# Mutating a minibinder against SinR

The target was the HTH-type transcriptional regulator SinR.

Target sequence: MKKPNSIKSLFGQRVRHLRQSSGMSQEVFADKCGIDRTYISGIERGIRNPTLEIINIIASGLQIELTDLFDFSTESKN

Starting binder sequence: SSPYERARERAKRRIAATGRIIVRELKRKGKSEATIRKHLSNFLQLEGAELGLDLEEIAEEVLRAVQ

A model of the two together, with the target as the first chain:
Amino acid sequence: MKKPNSIKSLFGQRVRHLRQSSGMSQEVFADKCGIDRTYISGIERGIRNPTLEIINIIASGLQIELTDLFDFSTESKN
Amino acid sequence: SSPYERARERAKRRIAATGRIIVRELKRKGKSEATIRKHLSNFLQLEGAELGLDLEEIAEEVLRAVQ
């Protein structure tokens, strides 16, 4: 048994957590970011590997620093 | 060099630049070296692994540059 989660899955869980903490639905968040909701859903489910441009857009839409996106071991407060 | 190699080199430079931002901000927040290395590794794995980049090399280069 190797790792329990892929890096894409961990990142997606982090994005979902931060989005939900902000009180936004996927549709509202996608609209705020200017990204297709289906693409956001795929990222959150760990199916898609976001480009560097998308990562920066996500951080901006969440109004956080990039460092907050890569903290997979701790949960941020609102 | 090939178009693929040129594109990969440009991606490497952008990834390294973002990595430096991440390390600088974590240092500013007073995070431990272990925490900084873990967050940097998470970022590098997400963005650099599929491009065949030497992630350990990039990590050490980034950490040296941000001292």
């Amino acid at each position: 048994m190797k790792k329990p989660n892929s890096i894409k899955s961990l990142f997606g869980q982090r994005v979902r957590h931060l989005r939900q903490s902000s009180g936004m639905s996927q549709e509202v968040f996608a609209d705020k970011c200017g990204i297709d909701r289906t693409y956001i859903s795929g990222i959150e489910r760990g199916i898609r590997n976001p480009t560097l441009e998308i990562i920066n857009i996500i951080a901006s839409g969440l109004q956080i620093e990039l460092t907050d996106l890569f903290d997979f071991s701790t949960e941020s407060k609102n | 060099s090939s178009p693929y190699e040129r594109a990969r080199e440009r991606a490497k430079r952008r990834i390294a630049a973002t990595g430096r931002i991440i390390v600088r901000e974590l240092k500013r927040k007073g995070k431990s070296e272990a925490t900084i290395r873990k967050h940097l590794s998470n970022f590098l794995q997400l963005e650099g692994a599929e491009l065949g980049l030497d992630l350990e090399e990039i990590a050490e280069e980034v950490l040296r540059a941000v001292q």

All structures and binding effects described here were predicted by computation, not measured in experiments.

Design 1. The starting binder served as the first baseline. Ile15Phe put an aromatic ring in its first helix, where isoleucine only grazed target Leu52. Predicted affinity fell sharply, and the mutation was dropped. The variant could not be placed reliably on SinR. The ring may have been too bulky, but the faint original contact did little to explain so large a loss.

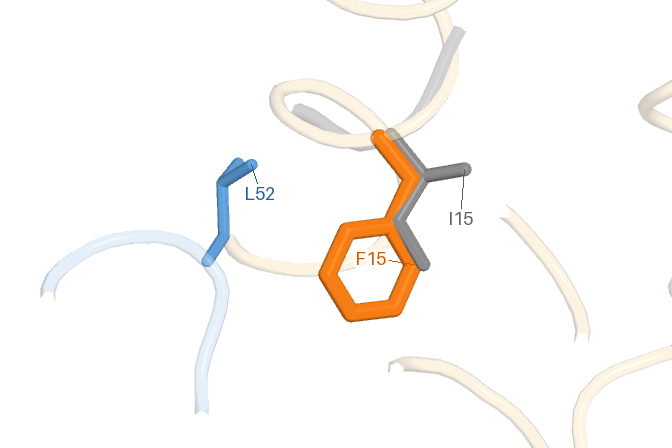
Binder mutation Ile15Phe beside target Leu52, with the old side chain in gray, the new one in orange and the target in blue. Dashes in these pictures mark polar contacts in a single prediction; the text counts only contacts that most of the models share.

Design 2. Glu47Ser shortened a residue in the binder's second helix that lay against target Leu52 and Ile55. Predicted affinity rose, and this design became the baseline. Ser47 made no lasting contact with SinR, and binder Ile22 lost its contact with target Phe70. The benefit probably came from taking a charged group away from two hydrophobic side chains, where it would have been poorly solvated.

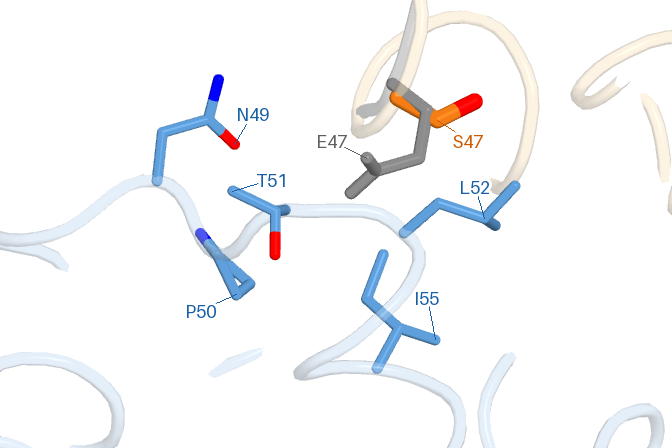
Binder mutation Glu47Ser with target Asn49, Pro50, Thr51, Leu52 and Ile55.

Design 3. On the baseline carrying Ser47, Leu26Phe enlarged a first-helix residue that rested on target Thr67. The result was a steep fall in predicted affinity, so leucine stayed. No trustworthy model of the complex emerged, possibly because there was too little room beside Thr67 for a rigid ring.

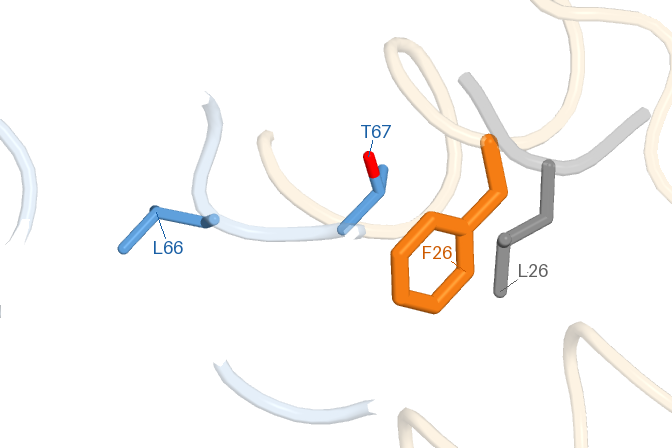
Binder mutation Leu26Phe near target Leu66 and Thr67.

Design 4. Glu25, in the binder's first helix, touched target Thr67 and held its negative charge close to that of target Glu65. With Glu25Met, predicted affinity fell, and the baseline was retained. Methionine lay against both Glu65 and Thr67. Removing the charge repulsion was apparently not enough, perhaps because a largely nonpolar side chain was a poor partner for these polar neighbors.

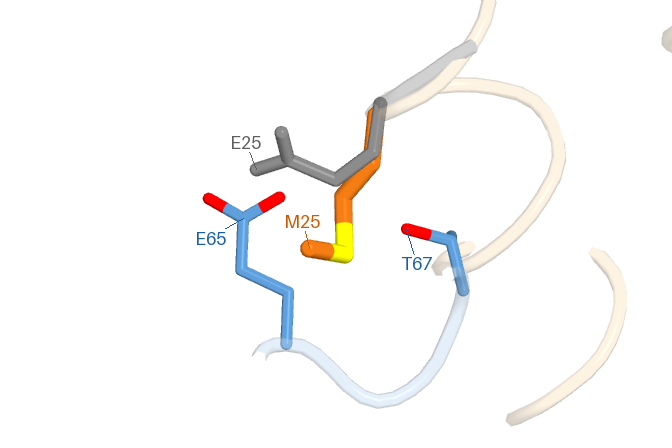
Binder mutation Glu25Met with target Glu65 and Thr67.

Design 5. Glu25Tyr replaced the same binder glutamate, next to target Glu65 and Thr67, with a hydroxyl-bearing aromatic ring. Predicted affinity fell far below the baseline, and the mutation was discarded. The binding arrangement was too uncertain for contacts to be assigned. Tyrosine's size and rigidity may have outweighed any advantage of being neutral.

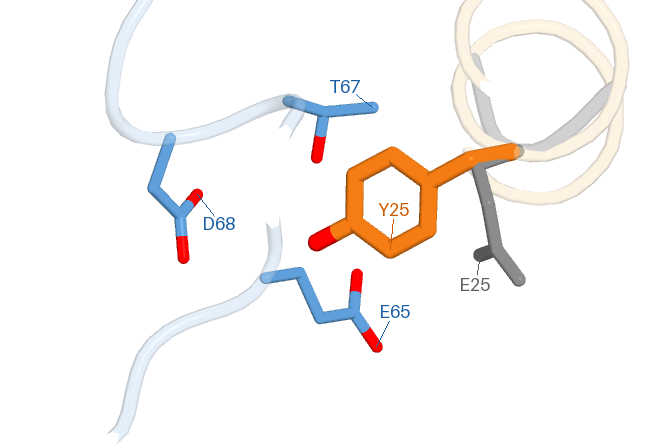
Binder mutation Glu25Tyr, overlaid on the baseline pose, with target Glu65, Thr67 and Asp68.

Design 6. Leu46Gln introduced an amide into the binder's second helix. Leu46 sat among target Ile7, Lys8, Phe11, Pro50, Ile55 and Phe70, and its backbone hydrogen-bonded to target Asn49. Predicted affinity fell heavily, leaving the baseline in place. The variant had no dependable position on the target. A mostly hydrophobic pocket would probably offer the amide little in return for the water it had to shed.

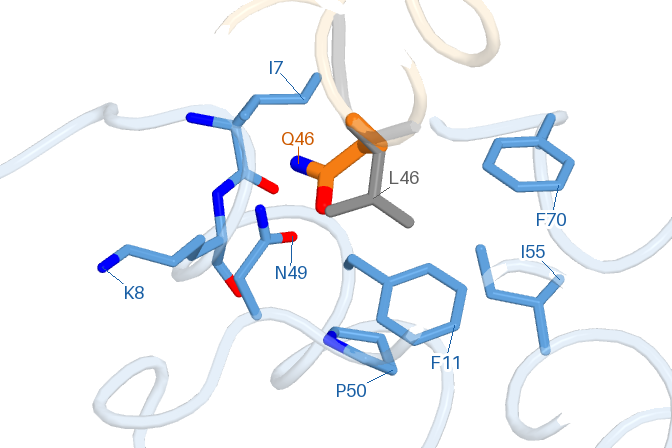
Binder mutation Leu46Gln, overlaid on the baseline pose, among target residues including Ile7, Phe11, Pro50 and Phe70.

Design 7. Glu25His put an imidazole ring where the binder's glutamate met target Thr67 and approached target Glu65. A large fall in predicted affinity followed, and histidine was not kept. It touched Thr67 and hydrogen-bonded to it, but binder Lys29 lost both its salt bridge to Glu65 and its own hydrogen bond to Thr67. The ring seemed to gain its interaction at a neighbor's expense.

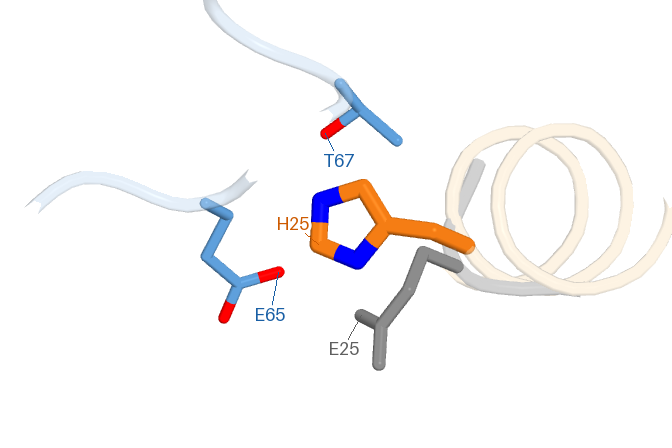
Binder mutation Glu25His beside target Glu65 and Thr67.

Design 8. Leu46Phe placed a larger hydrophobic residue where the binder's leucine met target Ile7, Lys8, Phe11, Pro50, Ile55 and Phe70. Predicted affinity fell, so Leu46 remained. Phenylalanine reached the same target residues, but the backbone hydrogen bond to target Asn49 disappeared, as did the bond from binder Lys29 to target Thr67. Fitting the ring into the pocket may have nudged the binder away from these polar partners.

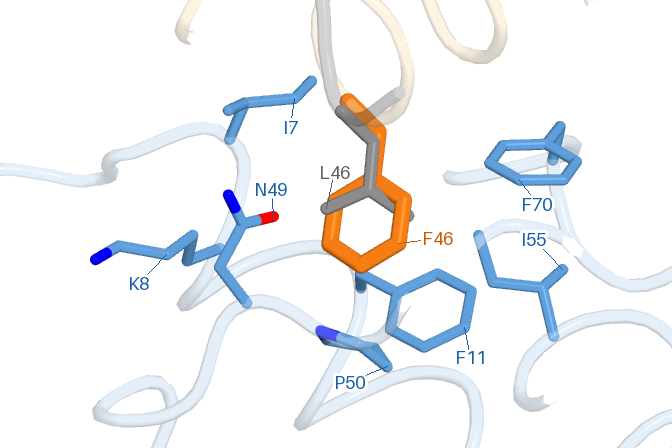
Binder mutation Leu46Phe with target Ile7, Lys8, Phe11, Asn49, Pro50, Ile55 and Phe70.

Design 9. Phe43, in the binder's second helix, pressed against target Leu52 and Phe70, and Phe43Trp widened its ring system. Predicted affinity fell steeply, and the baseline stood. The complex could not be modelled with confidence. A plausible reading was that the space between those target residues suited a phenyl ring but not the larger indole.

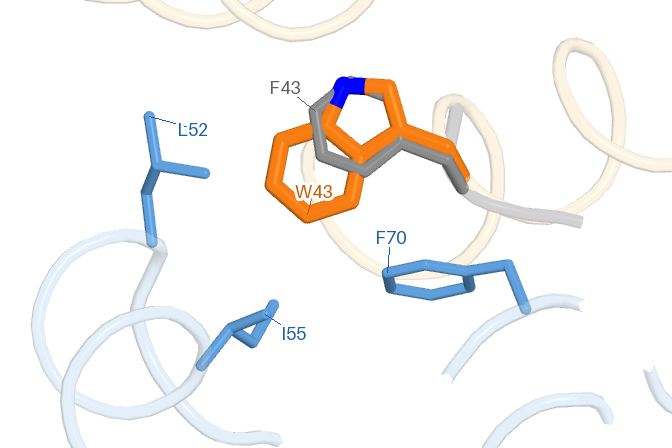
Binder mutation Phe43Trp, overlaid on the baseline pose, with target Leu52, Ile55 and Phe70.

Design 10. Leu46Glu gave a negative charge to the binder position that sat in the pocket around target Ile7, Phe11 and Phe70. This brought a severe fall in predicted affinity and was not carried forward. No reliable bound structure was obtained. As with glutamine, the likely obstacle was burial of a polar group among hydrophobic side chains, here with a full charge to desolvate.

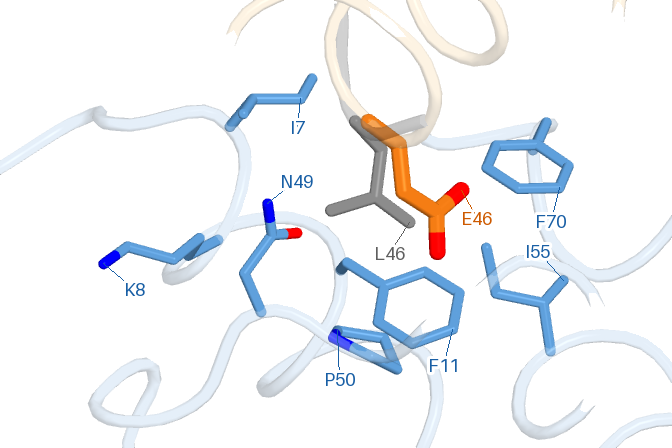
Binder mutation Leu46Glu, overlaid on the baseline pose, among target residues including Ile7, Lys8, Phe11 and Phe70.

Design 11. Asn42Leu exchanged an amide in the binder's second helix for a hydrocarbon of similar size. Asn42 touched target Ile7, Phe70 and Phe72 and hydrogen-bonded to the backbone of Phe70. Predicted affinity fell sharply, and asparagine was retained. The variant's placement was uncertain, but leucine's side chain could not have made that hydrogen bond, which may have mattered despite the hydrophobic surroundings.

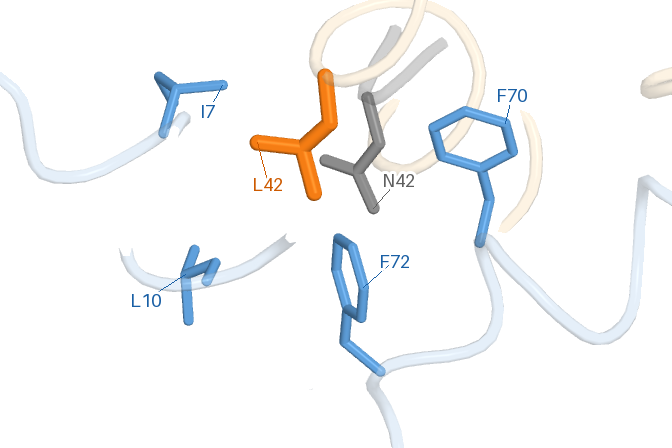
Binder mutation Asn42Leu with target Ile7, Leu10, Phe70 and Phe72.

Design 12. Asn42Ser put a smaller polar residue in place of the binder asparagine that bonded to the backbone of target Phe70 and lay against Ile7 and Phe72. Predicted affinity fell a long way, and the baseline was unchanged. This variant also lacked a credible docked structure. Serine's hydroxyl may have been unable to reach the backbone. Together with the leucine result, this suggested a need for both the length and the polarity of asparagine.

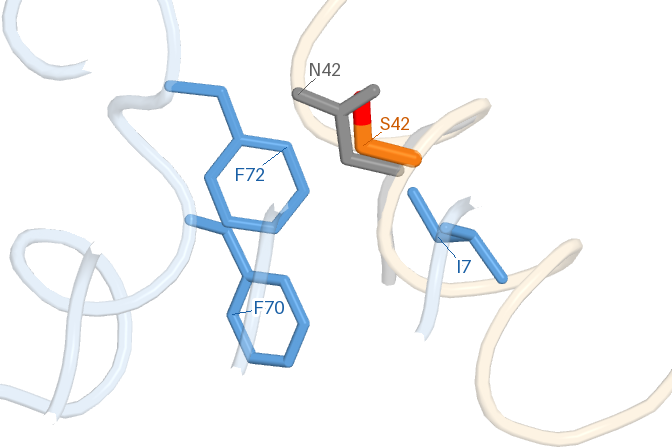
Binder mutation Asn42Ser with target Ile7, Phe70 and Phe72.

Design 13. Arg14Val replaced a long, charged residue in the binder's first helix that leaned on target Leu52. Predicted affinity fell, and arginine stayed. Valine still touched Leu52, although binder Asn42 no longer packed against target Phe70. The contacts gave no clear link between these sites, and valine's weaker preference for helices may have contributed.

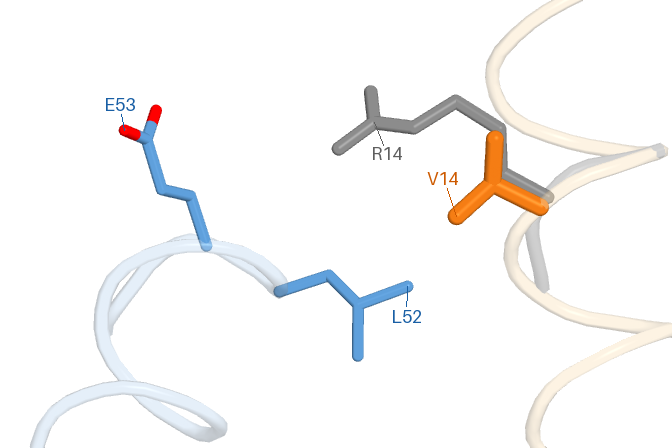
Binder mutation Arg14Val near target Leu52 and Glu53.

Design 14. Glu25Gln swapped the binder carboxylate near target Glu65 and Thr67 for an amide of almost the same shape. Predicted affinity rose, and Gln25 joined Ser47 in the baseline. Glutamine lay against Glu65 and Thr67 and hydrogen-bonded to the target backbone at Leu66 and Thr67. Binder Ile22 regained contact with target Phe70, while binder Lys29 lost its hydrogen bond to Thr67. Methionine, tyrosine and histidine had also removed the negative charge, so glutamine's advantage probably lay in a slim, flexible amide that could pair with the backbone.

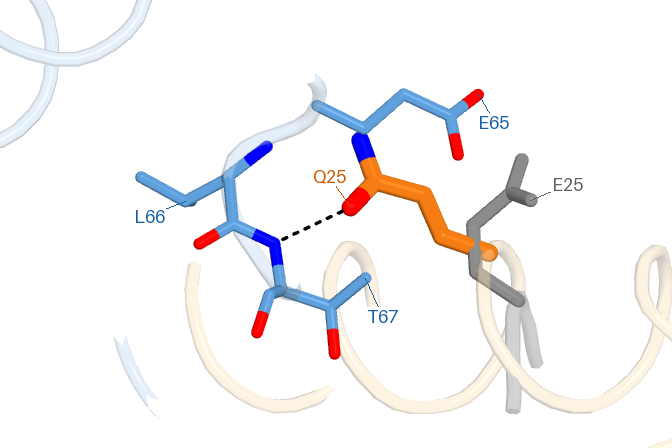
Binder mutation Glu25Gln with target Glu65, Leu66 and Thr67.

Design 15. On the baseline with Gln25 and Ser47, Leu26Ala cut the binder side chain resting on target Thr67 down to a methyl group. Predicted affinity rose substantially, making this the new baseline. Alanine only brushed Thr67, but binder Lys29 now settled against target Glu65 and Thr67. Less bulk probably let the helix sit more comfortably on this part of SinR, a reading consistent with the loss seen for phenylalanine.

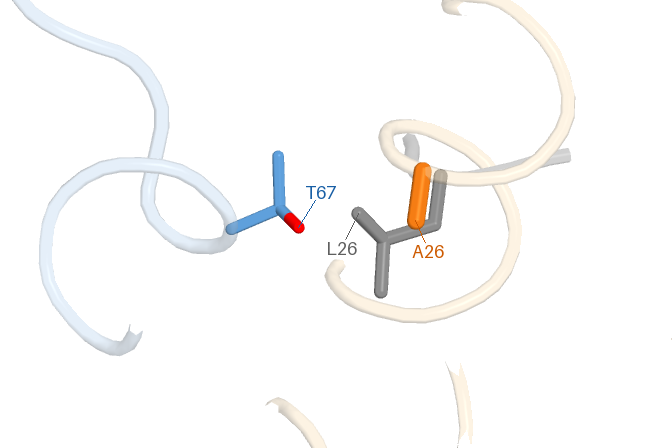
Binder mutation Leu26Ala beside target Thr67.

Design 16. Arg28Lys changed the positively charged residue in the binder's first helix that formed a salt bridge with target Glu65. Predicted affinity held about steady, and the baseline kept arginine. Lysine made no persistent target contact. The lost bridge therefore seemed to contribute little, perhaps because binder Lys29 also paired with Glu65.

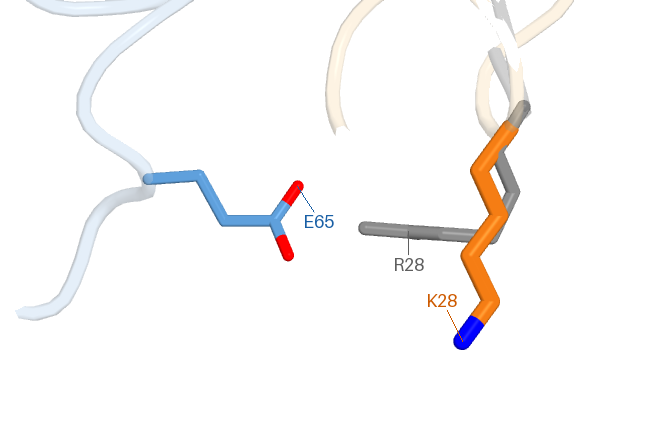
Binder mutation Arg28Lys near target Glu65.

Design 17. Ile21Val removed a carbon from a residue in the binder's first helix that just reached target Leu66. There was essentially no change in predicted affinity, and the mutation was not adopted. Valine's contact with Leu66 was similarly faint, suggesting that this position lay at the margin of the interface.

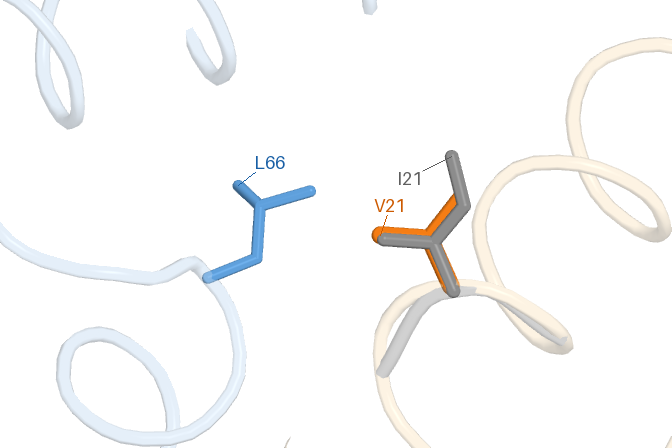
Binder mutation Ile21Val beside target Leu66.

Design 18. Thr18Val replaced a hydroxyl with a methyl group where the binder's first helix met target Leu52. Predicted affinity stayed roughly level, so threonine remained. Valine kept the contact, and binder Ile15 also came to rest against Leu52. The similar shapes of threonine and valine probably mattered more than their polarity, and the added contact brought no evident benefit.

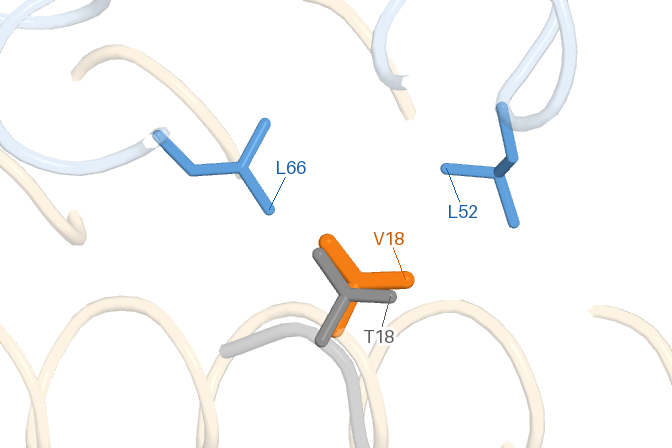
Binder mutation Thr18Val with target Leu52 and Leu66.

The best overall was design 15, which carried Glu25Gln, Leu26Ala and Glu47Ser. Its predicted affinity was far above that of the starting binder, and its interface was modelled with confidence.

Final binder sequence: SSPYERARERAKRRIAATGRIIVRQAKRKGKSEATIRKHLSNFLQLSGAELGLDLEEIAEEVLRAVQ

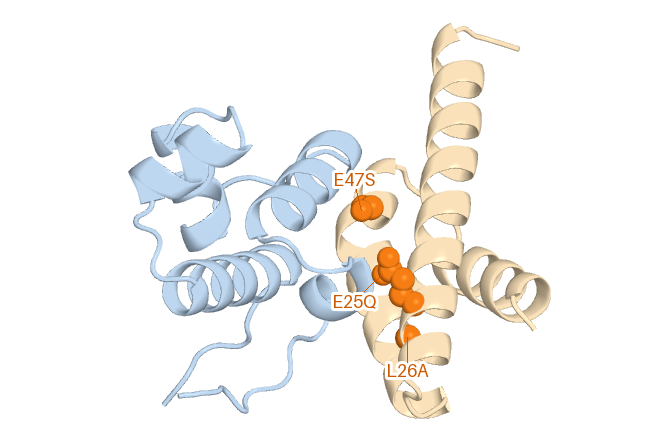
The whole final complex, with SinR in pale blue, the binder in pale orange and the side chains that differ from the start as orange spheres.

Against SinR, the predictions favored closely fitted hydrophobic side chains flanked by hydrogen bonds. On the binder's second helix, that meant leucine at 46 for the pocket around target Ile7, Phe11 and Phe70, phenylalanine at 43 against target Leu52 and Phe70, and asparagine at 42 to reach the Phe70 backbone. Position 47 did better with a small, neutral serine than with glutamate. Binder Ile22, His39, Gln45 and Glu50 also touched the target in the final model, but were never varied.

Along the target's Glu65 to Asp68 stretch, the predictions favored a neutral amide at binder position 25 and a small residue at 26, with binder Lys29 pairing with the target's acidic side chains. Arginine did better than valine at binder position 14, while 18, 21 and 28 tolerated conservative mutations. The changes to avoid, by these predictions, were new or larger rings at binder positions 15, 25, 26, 43 and 46, methionine at 25, a polar or charged side chain at 46, and loss of the amide at 42.